Substitutions in a nanobody against a bacterial DNA repair methyltransferase

Target, methylated-DNA--protein-cysteine methyltransferase: MGIAEDDGQIAHVFFEKDSPSVGDEDGEAPVLQEAFQQLNAYFQGRLKTFSLPLCLKGTVFQHKVWQATLQCPYGRTTTYKDLAVYINNPKASRAVGLALNKNPLPIFIPCHRVLGRYGDLTGYRGGLALKETLLQWERGKYS

Starting binder, a 113-residue nanobody (VHH): DVQLVESGGGLVQPGGSLRLSCAASESSLSLYAIAWYRQGPGEQRELVAVIFIFGFTHYADSVKGRFTISRDNAKNMVYLLMSNLRPEDTAVYYCNRFDRGPWGQGTQVTVSS

Modelled complex:
Amino acid sequence: MGIAEDDGQIAHVFFEKDSPSVGDEDGEAPVLQEAFQQLNAYFQGRLKTFSLPLCLKGTVFQHKVWQATLQCPYGRTTTYKDLAVYINNPKASRAVGLALNKNPLPIFIPCHRVLGRYGDLTGYRGGLALKETLLQWERGKYS
Amino acid sequence: DVQLVESGGGLVQPGGSLRLSCAASESSLSLYAIAWYRQGPGEQRELVAVIFIFGFTHYADSVKGRFTISRDNAKNMVYLLMSNLRPEDTAVYYCNRFDRGPWGQGTQVTVSS
């Protein structure tokens, strides 16, 4: 897992490598060090809300979807339909799904918390196994 | 479904060490977060450690600093290295995907005083 910054803001998350490149990142970008520290705290169960400056580049519609997704709290879920209603575009559930597939900052923008209307996972940029893991971690259900 | 088999348990004296193994027969463990759980006599099953697909780990407070979870993707194995064992660590130990799934038979660890 890799993280890129742009002008002191988190700009992209990569799933092509495991964390070694993030853990080996030089201190030239303090925002990357903070992002790694918050990810470590999240996976240790000590952090439920990320507080990082995010650089979001996309269409007006994509921004609305990503900003609405940020409002879904840790351990809670929502649906593509409910997000479409929240952004005042109630017929746009499929377009909401497409915007979430373009999410540049998975985990930080919690698109893993967005489900189909029957609780189905449907899709995720990091794969469905990762989506399922994040949901179970946030629910705190161990047995 | 991923079927997992635990091994490596046994009888050990306090302060001793054991390494537990978690093997999958048909699925790559590298795709999943894998956890060790334990259940002592008359107790509920509790989370002991997790290894995530990104290499992040989590430990229960009771084992932090004494246990180490690790992954060997080439061998398709997850391990729990238990050091400085205490009588309170006596339990049946299970490995599973961090969510839930079929429980294996587990492996008994007994730390006798």

The site spans two helical stretches of the target, F36 to Q44 and A129 to W137, with loop residues M1, F15 and Y142 alongside. The nanobody meets it mainly through its CDR2 and CDR3 loops. Numbering runs sequentially along each chain and follows no antibody scheme. All structures and binding effects here come from computation, not experiment.

Each round makes substitutions in the reference, the best design so far, and is judged against it.

1. What happens when the starting binder takes Y32L in CDR1 and D99A in CDR3? Result: The design ranks better and becomes the reference. Y32 lies against target A129, which leucine only grazes, while A99 keeps the aspartate's contact with target Q136. Binder F54 loses touch with target L130. Removing a negative charge near the target's acidic E132 may help, but the two substitutions cannot be separated.

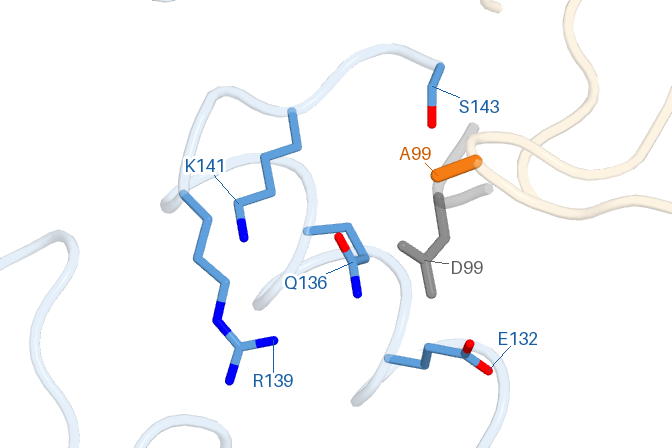
D99A near target E132, Q136 and R139, with the old side chain gray, the new one orange and target residues blue. Each close-up shows one of several predicted models, with close polar atoms joined by dashes; the description keeps to bonds found in a majority of the models.

2. How does the binder fare with A33L in CDR1 and F54V in CDR2? Result: It ranks far worse, and the model cannot place it reliably on the target. In the reference, A33 sits against target T133, and F54 against M1 and F15. Leucine may crowd a space suited to a methyl group, and valine may fall short of the ring's hydrophobic partners.

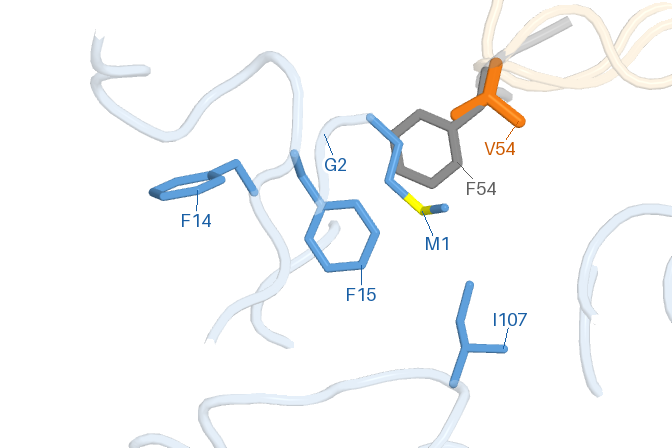
F54V with target M1, F14 and F15.

3. What follows from I53P and G55D, both in CDR2? Result: Predicted binding is greatly improved, and both substitutions are carried forward. Proline rests on target L130 as isoleucine does, and position 55 has no lasting target contact as either glycine or aspartate. These contacts do not explain the gain. Proline restricts the backbone and aspartate is common in turns, so the pair may steady the loop that presents binder F52, F54 and F56.

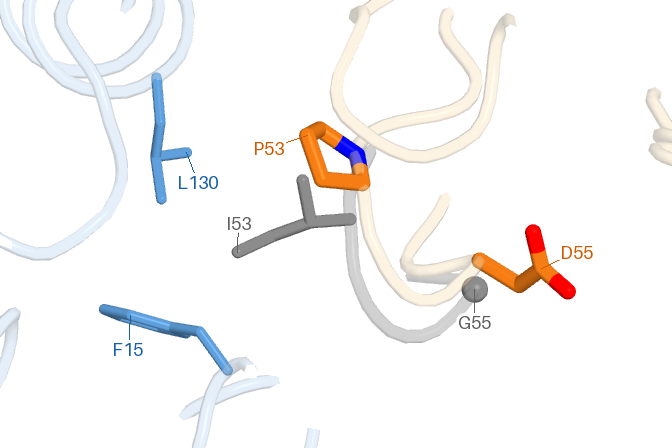
I53P and G55D with target F15 and L130.

4. What is the effect of L31E in CDR1 with T57L in CDR2? Result: The variant ranks better and is the new reference. L31 only brushes target A129, and glutamate makes no consistent contact. Position 57 skims target F43 and Q44 both before and after. Trading a peripheral greasy side chain for a charged one could suit a position facing water, but the contacts give no clear cause.

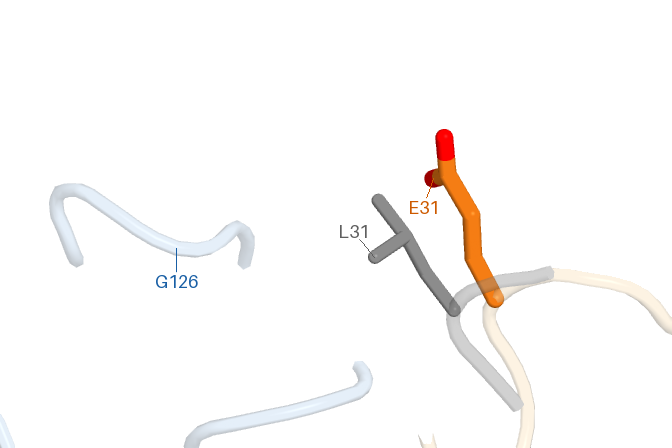
L31E with target G126.

5. How do F52Y and F56L, both in CDR2, compare with the reference? Result: The variant is far less likely to bind, by the model, and has no dependable bound structure. F52 normally nestles against target F43, T133 and W137, while F56 covers M1, L39, N40 and F43. Tyrosine brings a hydroxyl into largely nonpolar surroundings, and leucine gives up a broad, flat face. Either could disturb the fit.

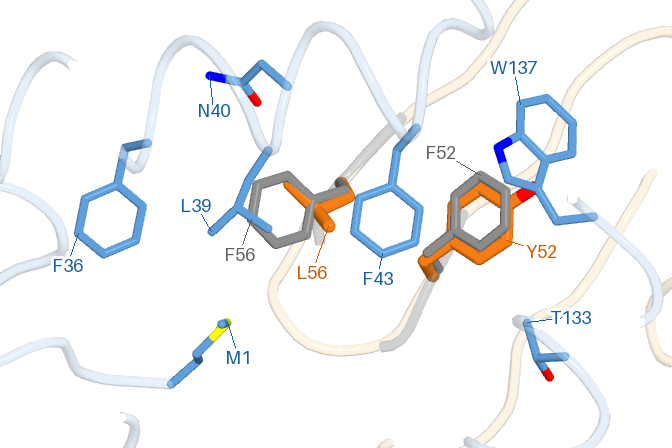
F52Y and F56L overlaid on the reference pose, with target M1, L39, N40, F43, T133 and W137.

6. What do the CDR2 substitutions F52W and H58L do? Result: Predicted binding is sharply reduced. Tryptophan keeps the contacts with target F43, T133 and W137. L58 touches target Q44 and W137, but its side chain cannot make the histidine's hydrogen bond to the Q44 backbone. Elsewhere, binder A33 parts from T133, F56 from M1 and F98 from Q136. The missing bond and a shift forced by the larger ring are both plausible costs.

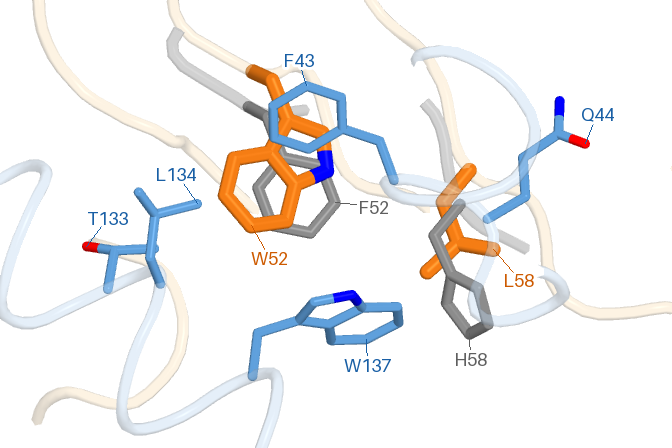
F52W and H58L with target F43, Q44, T133 and W137.

7. What comes of pairing A33L in CDR1 with F56Y in CDR2? Result: The design ranks far worse, with no trustworthy placement. The substitutions add bulk where A33 meets target T133, and a hydroxyl where F56 meets M1, L39, N40 and F43. A33L has now failed with two different partners, which suggests, without proving, that there is little room beside T133.

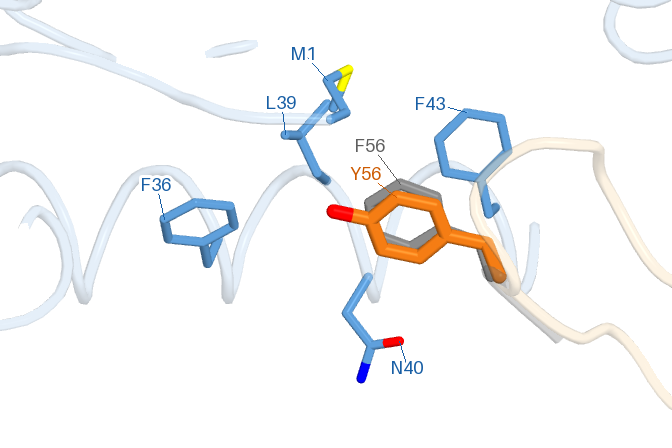
F56Y with target M1, F36, L39, N40 and F43.

8. What if CDR2 takes F52Y and L57I? Result: Predicted binding is greatly reduced, and the model again settles on no clear complex. L57 makes only glancing contact with target F43 and Q44, whereas F52 is set against F43, T133 and W137. With round 5, this casts suspicion on the hydroxyl at 52, although isoleucine's branching near the backbone could also affect the loop.

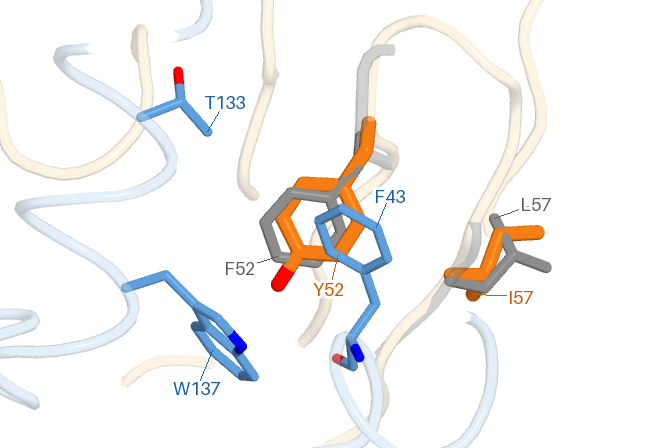
F52Y and L57I overlaid on the reference pose, with target F43, T133 and W137.

9. And if L57I is combined with F52W? Result: This pair also ranks far worse. W52 keeps target F43, T133 and W137 and reaches L130 and L134 as well, while I57 remains marginal at F43 and Q44. Binder F98 gains T133, but A33 loses it and F56 loses M1. Both losses also occur in round 6, so tryptophan probably pushes its neighbours out of place. Touching more of the target need not mean fitting it better.

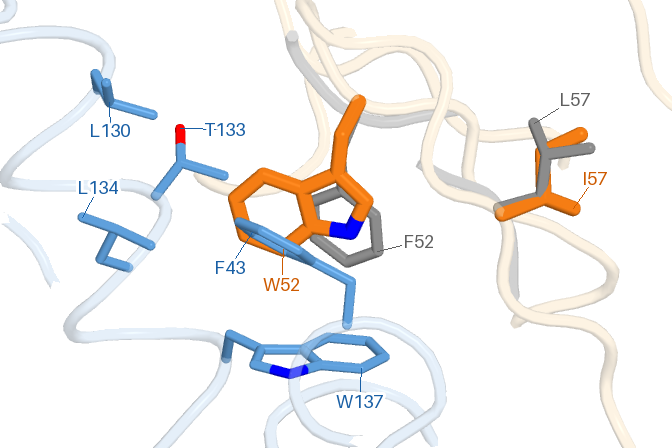
F52W and L57I with target F43, L130, T133, L134 and W137.

10. How does the reference respond to F56L in CDR2 and A99V in CDR3? Result: By the model, it becomes much less likely to bind. L56 retains target F43 but loses M1, L39 and N40. V99 contacts target E132 and T133 in place of Q136, and binder H58 gains a hydrogen bond to the F43 backbone. Leucine appears too small to span the patch that phenylalanine covers, though valine may share the blame.

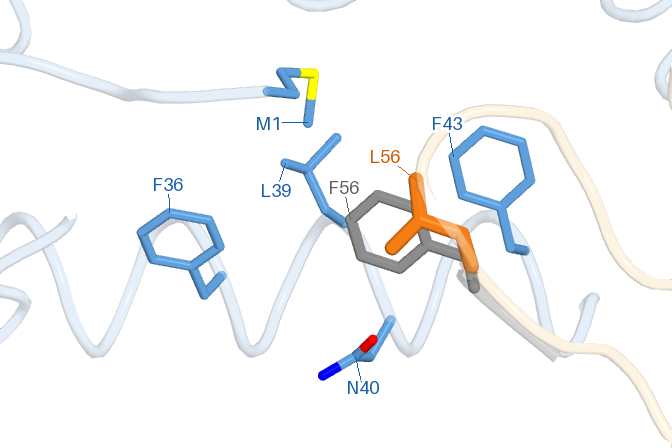
F56L with target M1, F36, L39, N40 and F43.

11. Where do F56Y in CDR2 and R97Y in CDR3 leave the design? Result: It ranks worse. Y56 holds target L39, N40 and F43 but lets go of M1. Y97 has no stable contact, so the arginine's salt bridge to target E132 disappears, as does the one from binder R100. Binder A99 moves from Q136 to E132. Lost charge pairing is a likely cost. Since F56Y still allows a bound structure here, A33L looks the more disruptive substitution in round 7.

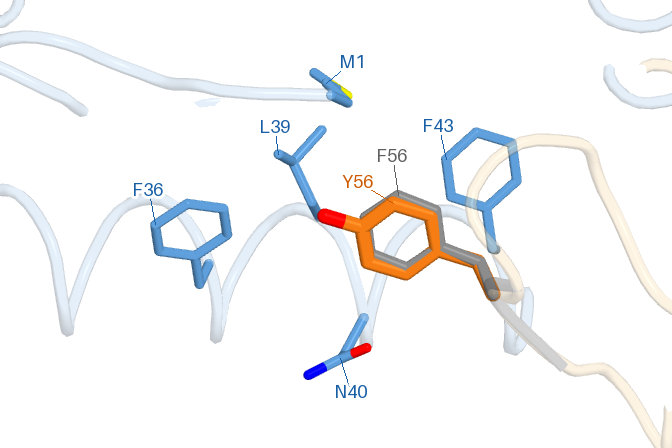
F56Y beside target M1, L39, N40 and F43.

12. What is the outcome of F52D and L57Y in CDR2? Result: Predicted binding is heavily reduced, and no convincing complex emerges. Aspartate replaces the ring that lies against target F43, T133 and W137, where a charge would probably shed water with little in return. Tyrosine adds bulk at a position that scarcely meets F43 and Q44, and its share is unknown.

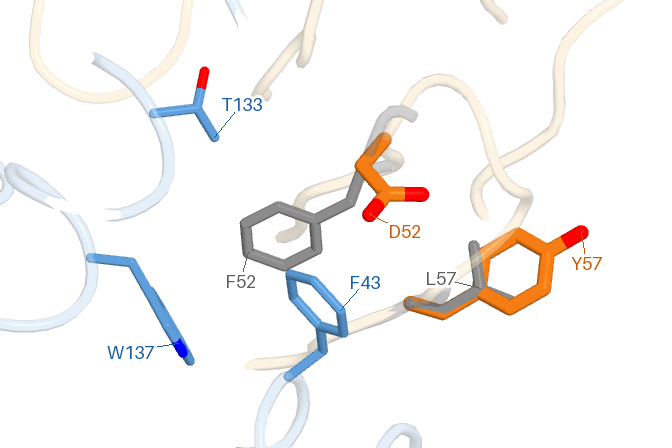
F52D and L57Y overlaid on the reference pose, with target F43, T133 and W137.

13. What does the model make of F56P in CDR2 with A99Y in CDR3? Result: It ranks the variant far worse and leaves its position on the target uncertain. Proline lacks the reach of F56 across target M1, L39, N40 and F43, and may bend the backbone. Tyrosine puts a large ring where only a methyl group meets target Q136, which could cause crowding.

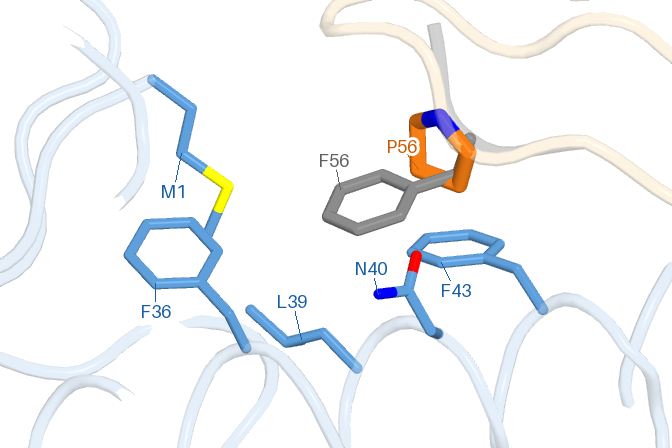
F56P overlaid on the reference pose, with target M1, F36, L39, N40 and F43.

14. How does CDR2 take to F52S and F54I? Result: The binder is far less likely to bind, by the model, and lacks a well-defined docking position. Small, polar serine would leave a gap against target F43, T133 and W137. Isoleucine stays hydrophobic but changes the shape offered to target M1, F15 and L130, all of which F54 touches in the current reference.

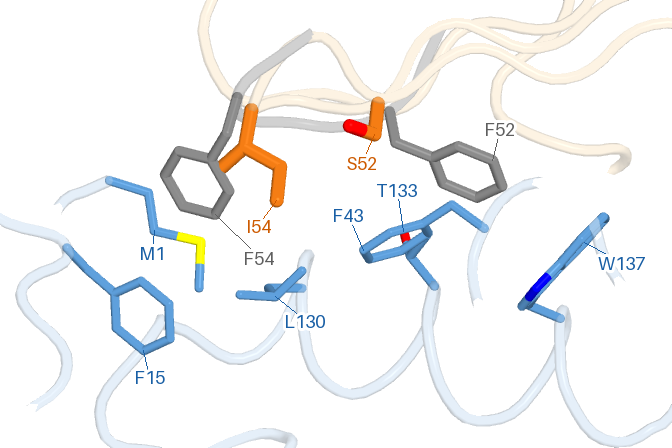
F54I and F52S overlaid on the reference pose, with target M1, F15, F43, L130, T133 and W137.

15. What happens with L32W in CDR1 and F98I in CDR3? Result: The design ranks far below the reference. W32 makes fuller contact with target A129 than leucine does. F98, however, lies firmly against target Q136, W137 and Y142, whereas I98 only grazes T133, Q136, W137 and K141. Binder A99 also loses Q136. The loss of aromatic packing probably outweighs anything gained at the edge.

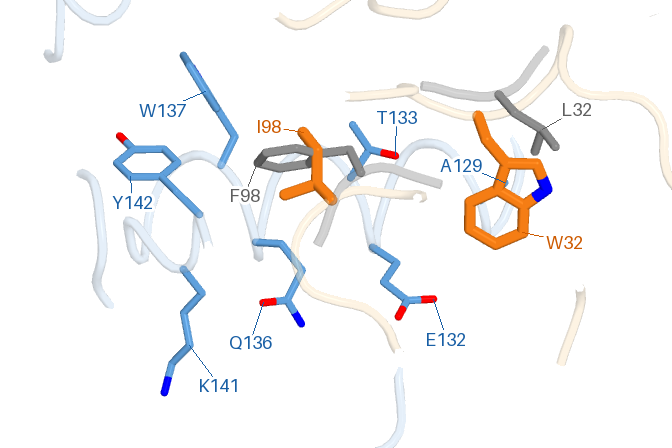
F98I and L32W with target A129, Q136, W137, K141 and Y142.

16. What is the effect of R97T and F98W, both in CDR3? Result: Predicted binding is strongly reduced. W98 keeps target Q136, W137 and Y142, but T97 forms neither the salt bridge to E132 nor any other steady contact, and binder A99 leaves Q136. As in round 11, losing the arginine plausibly hurts. The steeper fall here hints that the larger ring may also fit poorly.

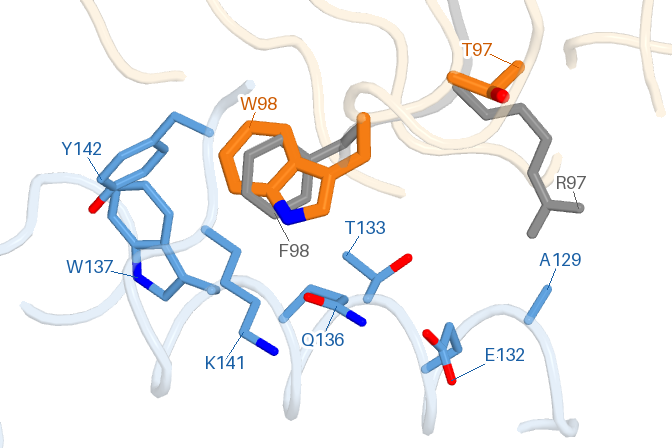
F98W and R97T with target E132, Q136, W137 and Y142.

17. How do F54I and L57M in CDR2 fare together? Result: The variant ranks worse. I54 keeps target M1, F15 and L130 and adds F43. M57 goes beyond leucine's light touch to form a backbone hydrogen bond with target Q44. Binder H58 switches its hydrogen bond from the Q44 backbone to that of F43, and F56 trades M1 for F36. The loop seems to shift, but the contacts do not clearly explain the decline. The milder outcome does point to F52S as the greater problem in round 14.

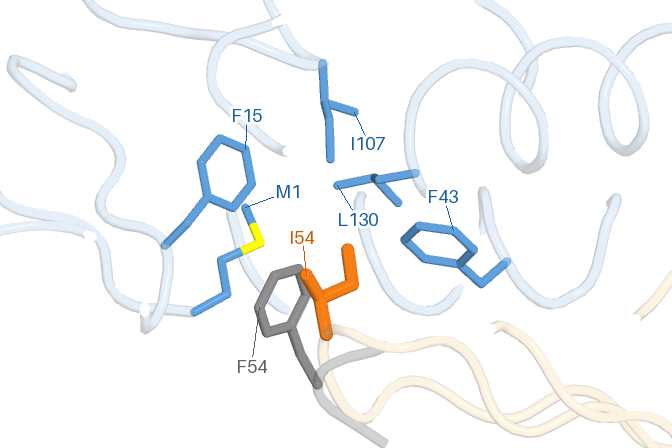
F54I with target M1, F15, F43 and L130.

18. What follows from F52M in CDR2 and R100G in CDR3? Result: The model rates binding as far less likely. M52 still touches target F43, T133 and W137, but glycine removes both the packing and the salt bridge that R100 makes with target E132. Binder F56 loses M1, and A99 moves from Q136 to E132. A flexible chain may be a poor stand-in for a rigid ring, and the lost charge pair may add to the cost.

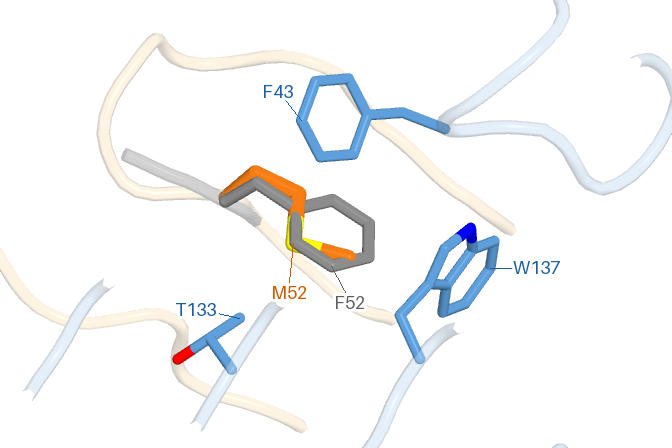
F52M with target F43, T133 and W137.

The best design overall is the reference from round 4, carrying L31E, Y32L, I53P, G55D, T57L and D99A. It ranks far better than the start, and its predicted interface is confident.

Final binder: DVQLVESGGGLVQPGGSLRLSCAASESSLSELAIAWYRQGPGEQRELVAVIFPFDFLHYADSVKGRFTISRDNAKNMVYLLMSNLRPEDTAVYYCNRFARGPWGQGTQVTVSS

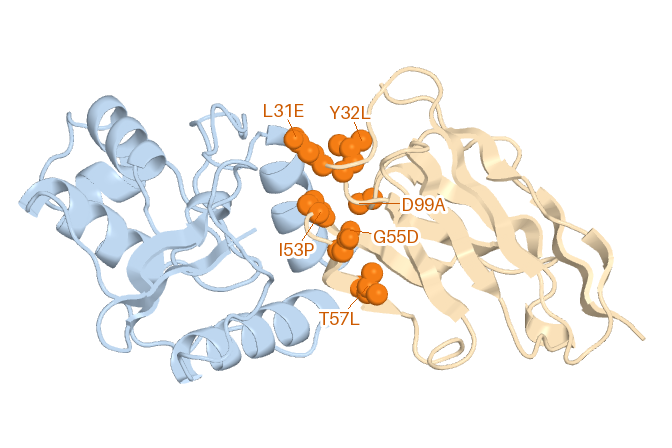
The final complex, with the target pale blue, the binder pale orange and side chains that differ from the start as orange spheres.

What the predictions favor against this target is a set of closely fitted phenylalanines with polar anchors alongside. Binder F52 lies against target F43, T133 and W137, F54 against M1, F15 and L130, F56 across M1, L39, N40 and F43, and F98 against Q136, W137 and Y142. The binder's framework residues Y37 and L47 also meet Y142. The anchors are H58, hydrogen bonded to the target's Q44 backbone, and R97 and R100, whose positive charges pair with target E132.

The modelled gains all come from around this core, with proline and aspartate at binder positions 53 and 55 giving the largest. Alanine is favored at 33 and 99, beside target T133 and Q136. Because substitutions come in pairs, each single preference remains an inference. On that evidence, avoid adding bulk at 33 or 99, removing the histidine or either arginine, or replacing a core phenylalanine, even with another aromatic residue.